# Mutations in a nanobody against the ribonuclease P protein component

A largely helical surface that mixes acidic, basic and nonpolar side chains poses a chemical problem: a binder must cover the nonpolar patches while replacing the water it strips from polar groups. The target here was such a site on the gammaproteobacterial ribonuclease P protein component. All structures and effects were computed, and none was measured in the laboratory.

Target sequence: MSTEAFPKTARLLNARDYKPVFDHSRYKVSNKHFLFLATASQARRPRIGLVIAKKHIPKAVQRNRLKRALREAFRLHQANIPLIDIVVLARKDADKLPPVELRSMINKLIDDIITREARDTKEKDKKATRQQETLHK

Starting nanobody: EVQLVESGGGLVQPGGSLRLSCAASGFDFGYSYMSWVRQAPGKGLEWVATITATSSYIDYVDSVKGRFTISRDNAKKSLYLQMNSLRAEDTAVYYCAKYNYRRRRYDYRGQGTLVTVSS

Co-folded model of the target and the binder:
Amino acid sequence: MSTEAFPKTARLLNARDYKPVFDHSRYKVSNKHFLFLATASQARRPRIGLVIAKKHIPKAVQRNRLKRALREAFRLHQANIPLIDIVVLARKDADKLPPVELRSMINKLIDDIITREARDTKEKDKKATRQQETLHK
Amino acid sequence: EVQLVESGGGLVQPGGSLRLSCAASGFDFGYSYMSWVRQAPGKGLEWVATITATSSYIDYVDSVKGRFTISRDNAKKSLYLQMNSLRAEDTAVYYCAKYNYRRRRYDYRGQGTLVTVSS
């Protein structure tokens, strides 16, 4: 419920927020339609920024459709997204994907970027107790 | 209300196989990371396996690699653990758990299903 909200604090808002991701991306995942870049976040929560250029996606209605799909997927995955900032760049023809395929592709790319961060932190986990806490029902 | 209900446990001889199931409800299963954890008699909880929301990454504790396979069916909101070549040391209560990767904690776990491996 509350963890599924997409507040303004979950967004990269300006060039200052985007620049570290572009300049120091640590994780990259891509396919024909999207490029995801990510680096450690300076915020207290994961954030997403979208670069959907008119040159790649000419129609405004289609750019807004892609924005909504990306933000929805981010919102639904947010419990598993570590403290990283993600920038998503849409490529040519991303607007031509059917809705089911678009959603599936975005979900896979988010899962993949999380997996890249997980592999990166694996060495640090060797030094810490890997004890798993259990919550009651 | 979140529910995780494990099933499929039982008594099996060494070398045998069992398939555990977990039925999930009350949360967005298809967007959740899921784990199996177990507790042997008189011991603490041990992580067994984790699977990501789209099954893009799967990891196991070393002692079960090659013998256990975690899987999921997001349409059925179900998590599975295929256990082959079972050994006495696999005897434990097995729990299905919703893993919160960001916090490195389990948000919920079920009541468990008992697996006993004995001659």

Numbering is sequential along each chain. Mutations were always in the nanobody, and each mutant was compared with the parent sequence, the best design up to that point.

## Thr54Arg and Tyr99Lys

With Thr54Arg and Tyr99Lys, the nanobody was predicted to be a far looser partner. In CDR2, Thr54 had hydrogen-bonded to target Asp111 and rested against Asn107 and Lys108, whereas Tyr99 in CDR3 only grazed target Asn80. No reliable pose emerged. Arginine may have been too bulky, although neither mutation was tested alone.

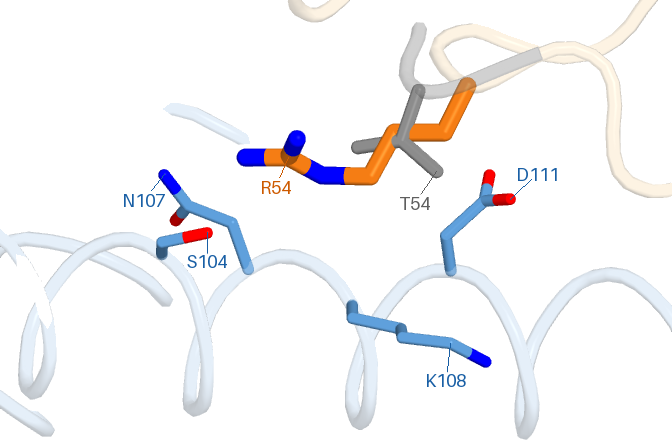
Thr54Arg, with the old side chain gray, the new one orange and target residues, including Asn107, Lys108 and Asp111, blue. Dashes in these pictures mark polar contacts in a single prediction; some don't hold up in repeat predictions, and the text doesn't count them.

## Thr54Pro, Tyr101Pro and Arg104Tyr

Together, Thr54Pro, Tyr101Pro and Arg104Tyr greatly hurt predicted binding, leaving the pose uncertain. The backbones of Thr54 and Tyr101 had bonded to target Asp111 and Asn80, respectively, and Arg104 had paired with target Asp125. Proline lacks an amide hydrogen and tyrosine lacks charge, so all three interactions were plausibly at risk.

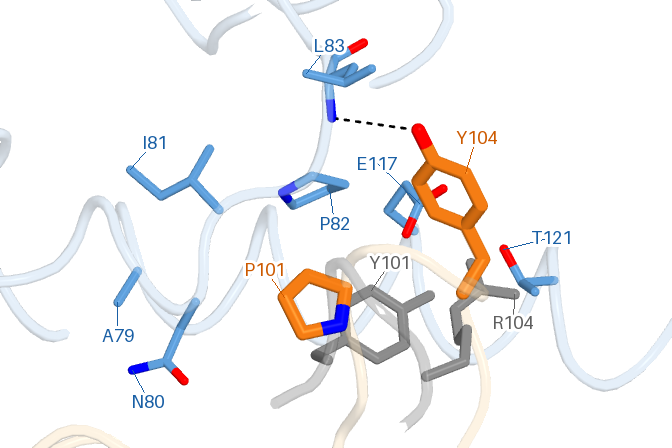
Tyr101Pro and Arg104Tyr with target Asn80, Pro82 and Glu117.

## Tyr57Trp and Arg104His

Given Tyr57Trp and Arg104His, the mutant was expected to fall short of the parent sequence. Tyr57 in CDR2 had lain against target Thr115, and Arg104 had formed the salt bridge to target Asp125. Without a dependable pose, added bulk and lost charge both remained possible causes.

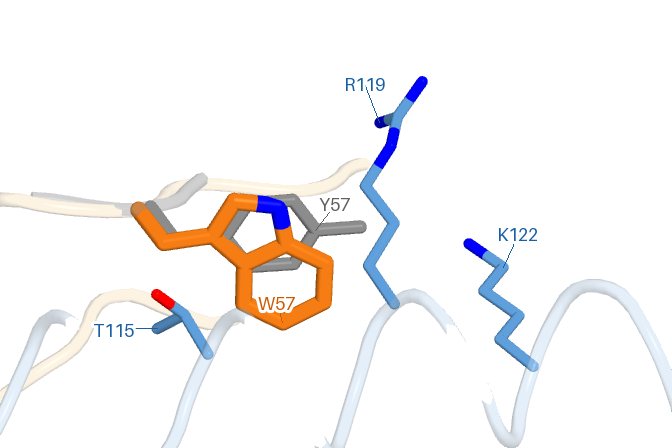
Tyr57Trp with target Thr115, Arg119 and Lys122.

## Asp107Phe and Tyr108Val

Introducing Asp107Phe and Tyr108Val left predicted binding about unchanged. Neither CDR3 residue had engaged the target consistently, and only the new phenylalanine brushed it, at Glu133. Nanobody Ser56 lost its hydrogen bond to target Asp111 without evident cost.

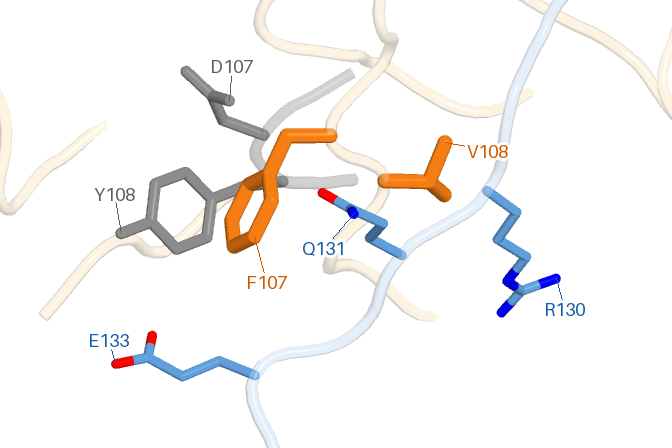
Asp107Phe and Tyr108Val near target Arg130, Gln131 and Glu133, with the parent overlaid on the new pose.

## Tyr57Leu and Tyr106Lys

Binding was computed for Tyr57Leu with Tyr106Lys, and the pair weakened it. Tyr57 had contacted target Thr115, while Tyr106 had met target Gln132 and Glu133. The mutant could not be placed reliably, so a cost from losing aromatic surface was only an inference.

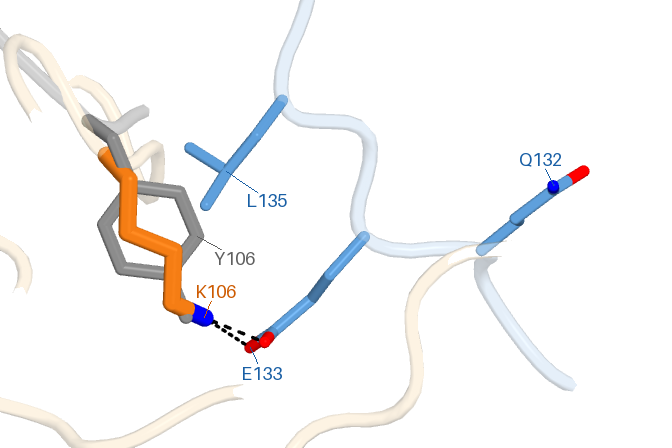
Tyr106Lys with target Gln132, Glu133 and Leu135.

## Thr54Lys, Tyr99Gln and Tyr106Leu

The Thr54Lys, Tyr99Gln and Tyr106Leu mutant was expected to bind far less well than its parent. It lacked the threonine hydroxyl that bonded to target Asp111 and the rings near target Asn80 and Gln132, and its pose was unresolved. Position 54 was again suspect, though not isolated.

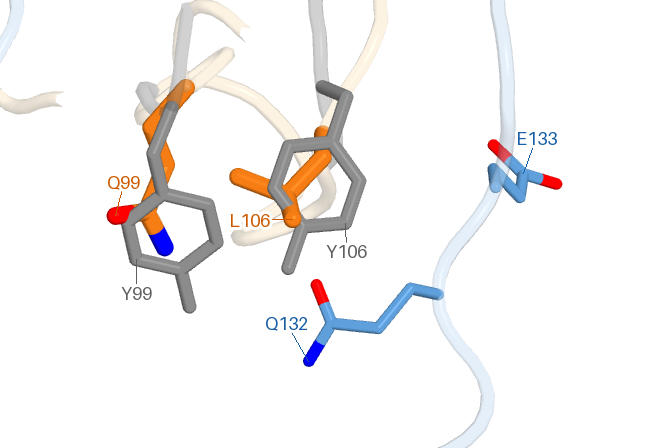
Tyr106Leu and Tyr99Gln overlaid on the parent's pose, with target Gln132 and Glu133.

## Arg102Met

Arg102Met made the nanobody a looser partner in the prediction. This CDR3 arginine had donated a hydrogen bond to the backbone of target Gln78 and leaned on Pro82. Methionine's side chain cannot donate such a bond, a possible explanation that no trustworthy pose was available to confirm.

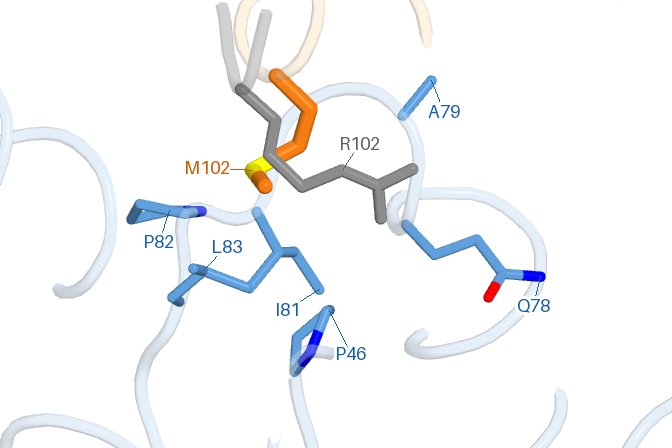
Arg102Met with target Pro46, Gln78 and Pro82.

## Tyr57Asn

Tyr57Asn greatly helped predicted binding and was carried forward. Where tyrosine had simply rested on target Thr115, asparagine also hydrogen-bonded to it and to Asp112, suggesting that a short amide suited this polar stretch. The pose shifted, bringing nanobody Tyr33 and Thr52 against target Asp111, while nanobody Ser56 and Tyr101 lost bonds to target Asp111 and Glu117, respectively.

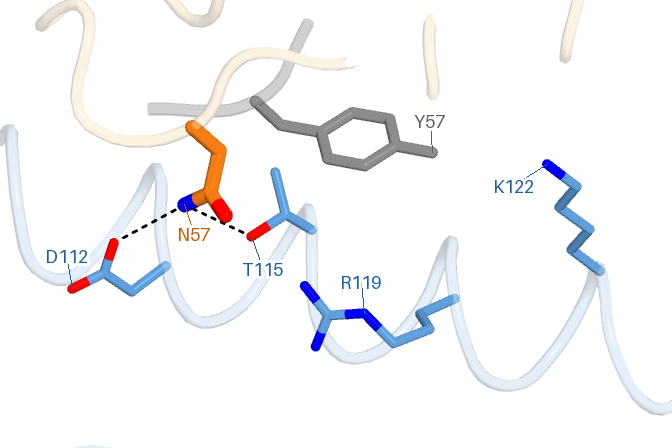
Tyr57Asn with target Asp112, Thr115 and Arg119.

## Asp28Thr, Thr52Gly and Asn57Ser

Given Asp28Thr, Thr52Gly and Asn57Ser, binding was expected to fall far below that of the new parent. Gly52 lost threonine's hydrogen bond to target Asp111, and Ser57 touched target Thr115 without either of asparagine's bonds. These losses probably mattered more than Asp28's glancing contact with target Leu76.

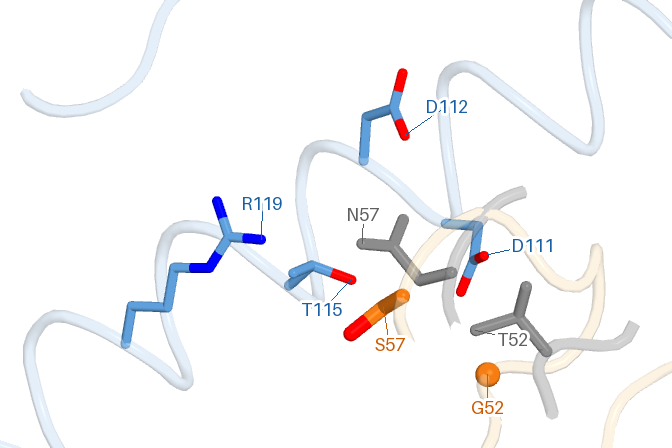
Asn57Ser and Thr52Gly with target Asp111, Asp112 and Thr115.

## Thr52Arg

With Thr52Arg alone, the target was predicted to find the nanobody a much looser partner. Threonine had fitted against target Asp111 and bonded to it, whereas the mutant had no credible pose. Despite its complementary charge, arginine was probably too long for this space.

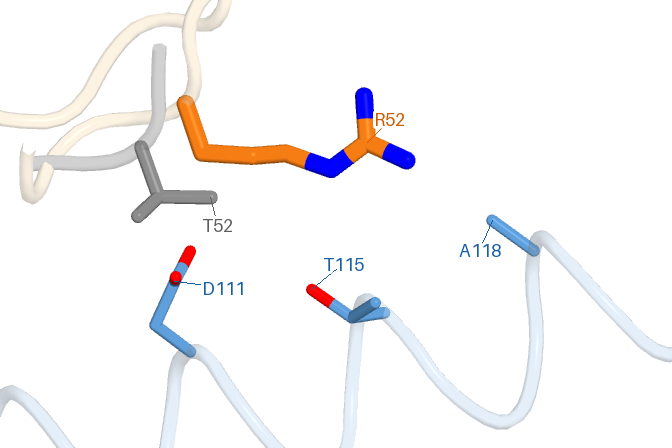
Thr52Arg with target Asp111, Thr115 and Ala118.

## Arg104Ala

Arg104Ala severely hurt modelled binding. In the current parent, Arg104 had formed a salt bridge with target Glu117 and lain against Thr121, but alanine only skimmed target Thr134. Nanobody Thr52 and Arg102 also lost contacts, so the long, charged side chain may have steadied the wider interface.

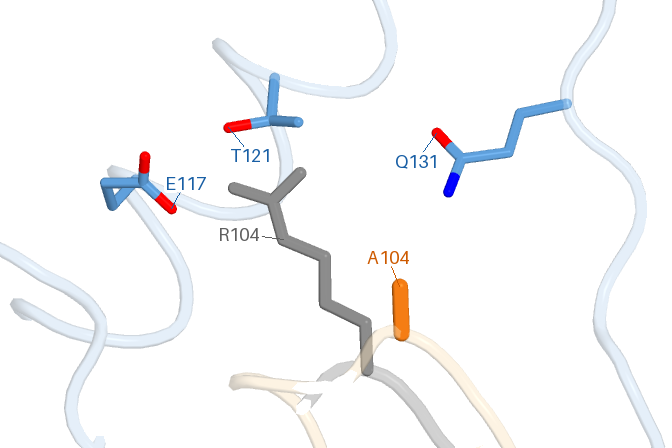
Arg104Ala with target Glu117 and Thr121.

## Tyr31Thr

The Tyr31Thr mutant was expected to fall far short of its parent. This CDR1 position still contacted target Leu76 and His77 and gained a backbone hydrogen bond to Asn80, while nanobody Asn57 lost its bond to target Thr115. The contacts did not readily explain so large a drop, although threonine offers less nonpolar surface.

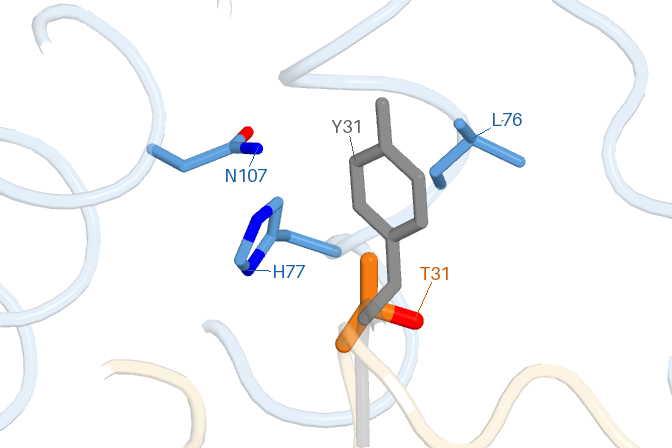
Tyr31Thr with target Leu76, His77 and Asn107.

## Tyr101Asn

Tyr101Asn left the nanobody an essentially unchanged partner in the prediction and was not retained. Asparagine gave up the ring's contacts with target Ile114 and Ala118 but settled against Asn80 and bonded to its backbone. Nanobody Arg102 exchanged a bond to target Gln78 for one to Ala79, so gains and losses may have balanced.

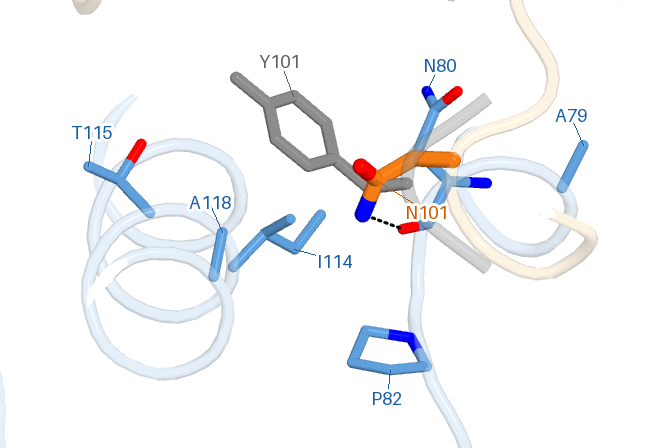
Tyr101Asn with target Asn80, Ile114 and Ala118.

## Tyr33Trp and Thr52Ser

Tyr33Trp and Thr52Ser together helped computed binding, and both entered the parent sequence. Trp33 in CDR1 kept contact with target Asn80 and Ile114, and both new residues still hydrogen-bonded to target Asp111. As the pose shifted, nanobody Ser56 gained bonds to target Lys108 and Asp111, while nanobody Asn57 lost both of its own. The smaller serine may have made room for the larger ring.

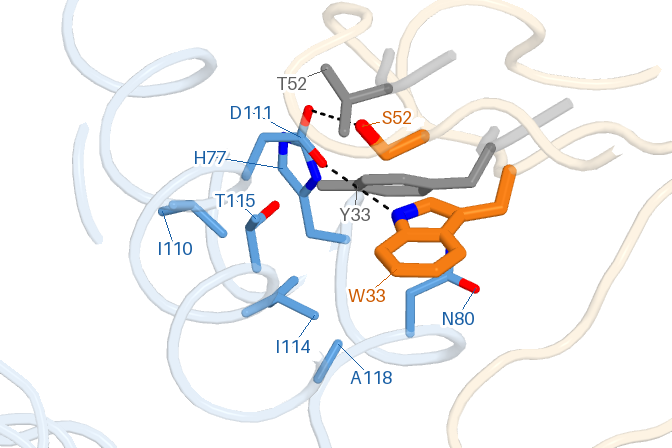
Tyr33Trp and Thr52Ser with target Asn80, Asp111 and Ile114.

## Thr54Asn, Asn57Gln and Asp59Trp

Given Thr54Asn, Asn57Gln and Asp59Trp, the mutant was expected to trail its parent by a wide margin. Asn54 still bonded to target Asp111 but lost contact with Asn107 and Lys108, and Gln57 stayed on target Thr115. Trp59 traded a salt bridge with target Lys122 for contact with Ala118. Nanobody Trp33, Ser52 and Ala53 all lost bonds to target Asp111, suggesting a disturbed loop fit.

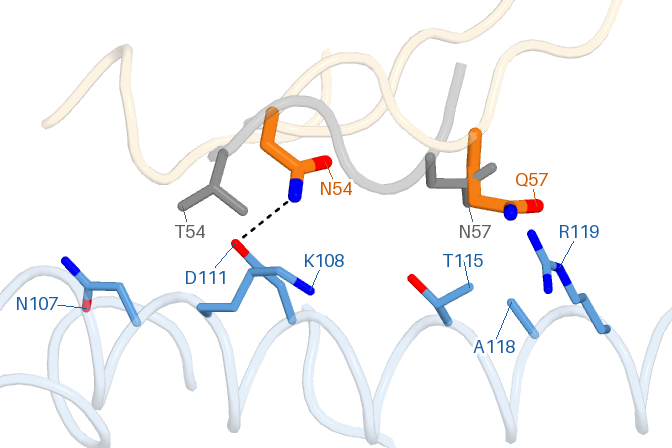
Thr54Asn and Asn57Gln with target Lys108, Asp111 and Thr115.

## Ser56Val and Asp59Trp

Engineering in Ser56Val and Asp59Trp was predicted to yield a far looser partner. Ser56 had hydrogen-bonded to target Lys108, Asp111, Asp112 and Arg119; in a shifted pose, valine merely pressed against the first three. Trp59 again removed the salt bridge with target Lys122. Either mutation could have left charged groups poorly compensated.

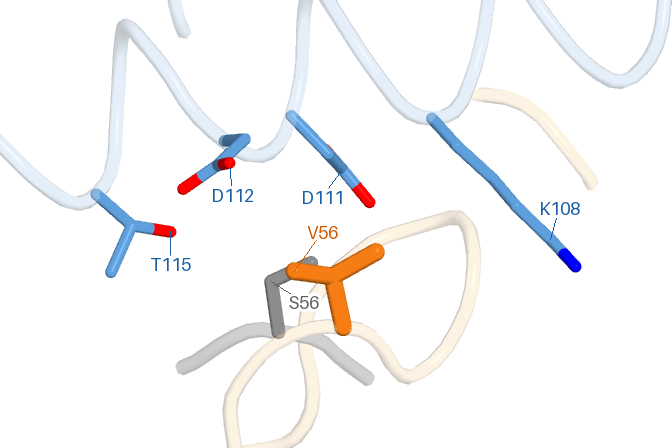
Ser56Val with target Lys108, Asp111 and Asp112.

## Asn57Tyr, Tyr106Phe and Asp107Glu

Asn57Tyr, Tyr106Phe and Asp107Glu jointly improved predicted binding and were kept. Asn57 had by now retained only its packing against target Thr115, whereas the restored tyrosine also reached Ala118 and Arg119. Nanobody positions 106 and 107 made no persistent contact before or after. The broader packing may have helped, but its contribution was not isolated.

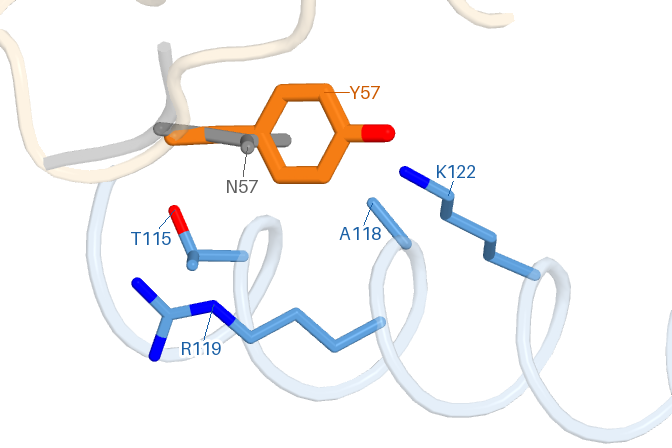
Asn57Tyr with target Thr115, Ala118 and Arg119.

## Ser55Asn

Given Ser55Asn, the mutant was expected to bind about as well as its parent, and it was not adopted. Both residues only grazed target Asp111, suggesting a peripheral role within CDR2. Nanobody Tyr31 lost a hydrogen bond to target Asn107 with no apparent penalty.

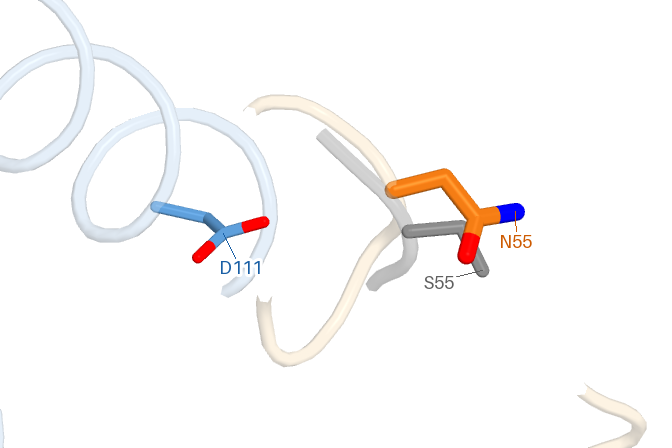
Ser55Asn with target Asp111.

## The best design and what the predictions favored

The best design carried Tyr33Trp, Thr52Ser, Tyr106Phe and Asp107Glu, with position 57 returned to tyrosine. Its interface was modelled with confidence, and its predicted binding far exceeded that of the starting nanobody.

Final sequence: EVQLVESGGGLVQPGGSLRLSCAASGFDFGYSWMSWVRQAPGKGLEWVATISATSSYIDYVDSVKGRFTISRDNAKKSLYLQMNSLRAEDTAVYYCAKYNYRRRRFEYRGQGTLVTVSS

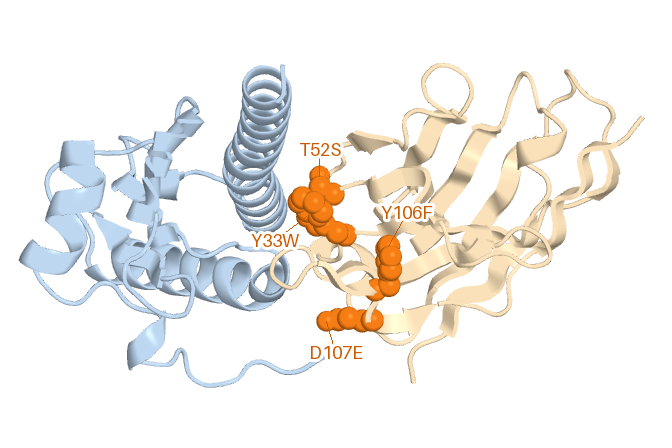
The final complex, with the target pale blue, the nanobody pale orange and side chains differing from the start as orange spheres.

The predictions favored surrounding target Asp111 with hydrogen-bond donors: nanobody Trp33, the Ala53 backbone and small hydroxyl side chains at 52, 54 and 56. Around this center, they favored an aromatic residue at nanobody position 31 against target Leu76 and His77, arginines at nanobody positions 102 and 104, and probably an aspartate at 59 facing target Lys122. The preference at nanobody position 57 appeared to depend on the pose, with asparagine useful where it could hydrogen-bond and tyrosine where it could pack broadly. Positions 55 and 101 tolerated asparagine.

The predictions disfavored arginine at nanobody position 52, threonine at 31, methionine at 102 and alanine at 104. Replacing nanobody Thr54, Ser56 or Asp59 also accompanied large predicted losses, although those mutations were tested only in combinations.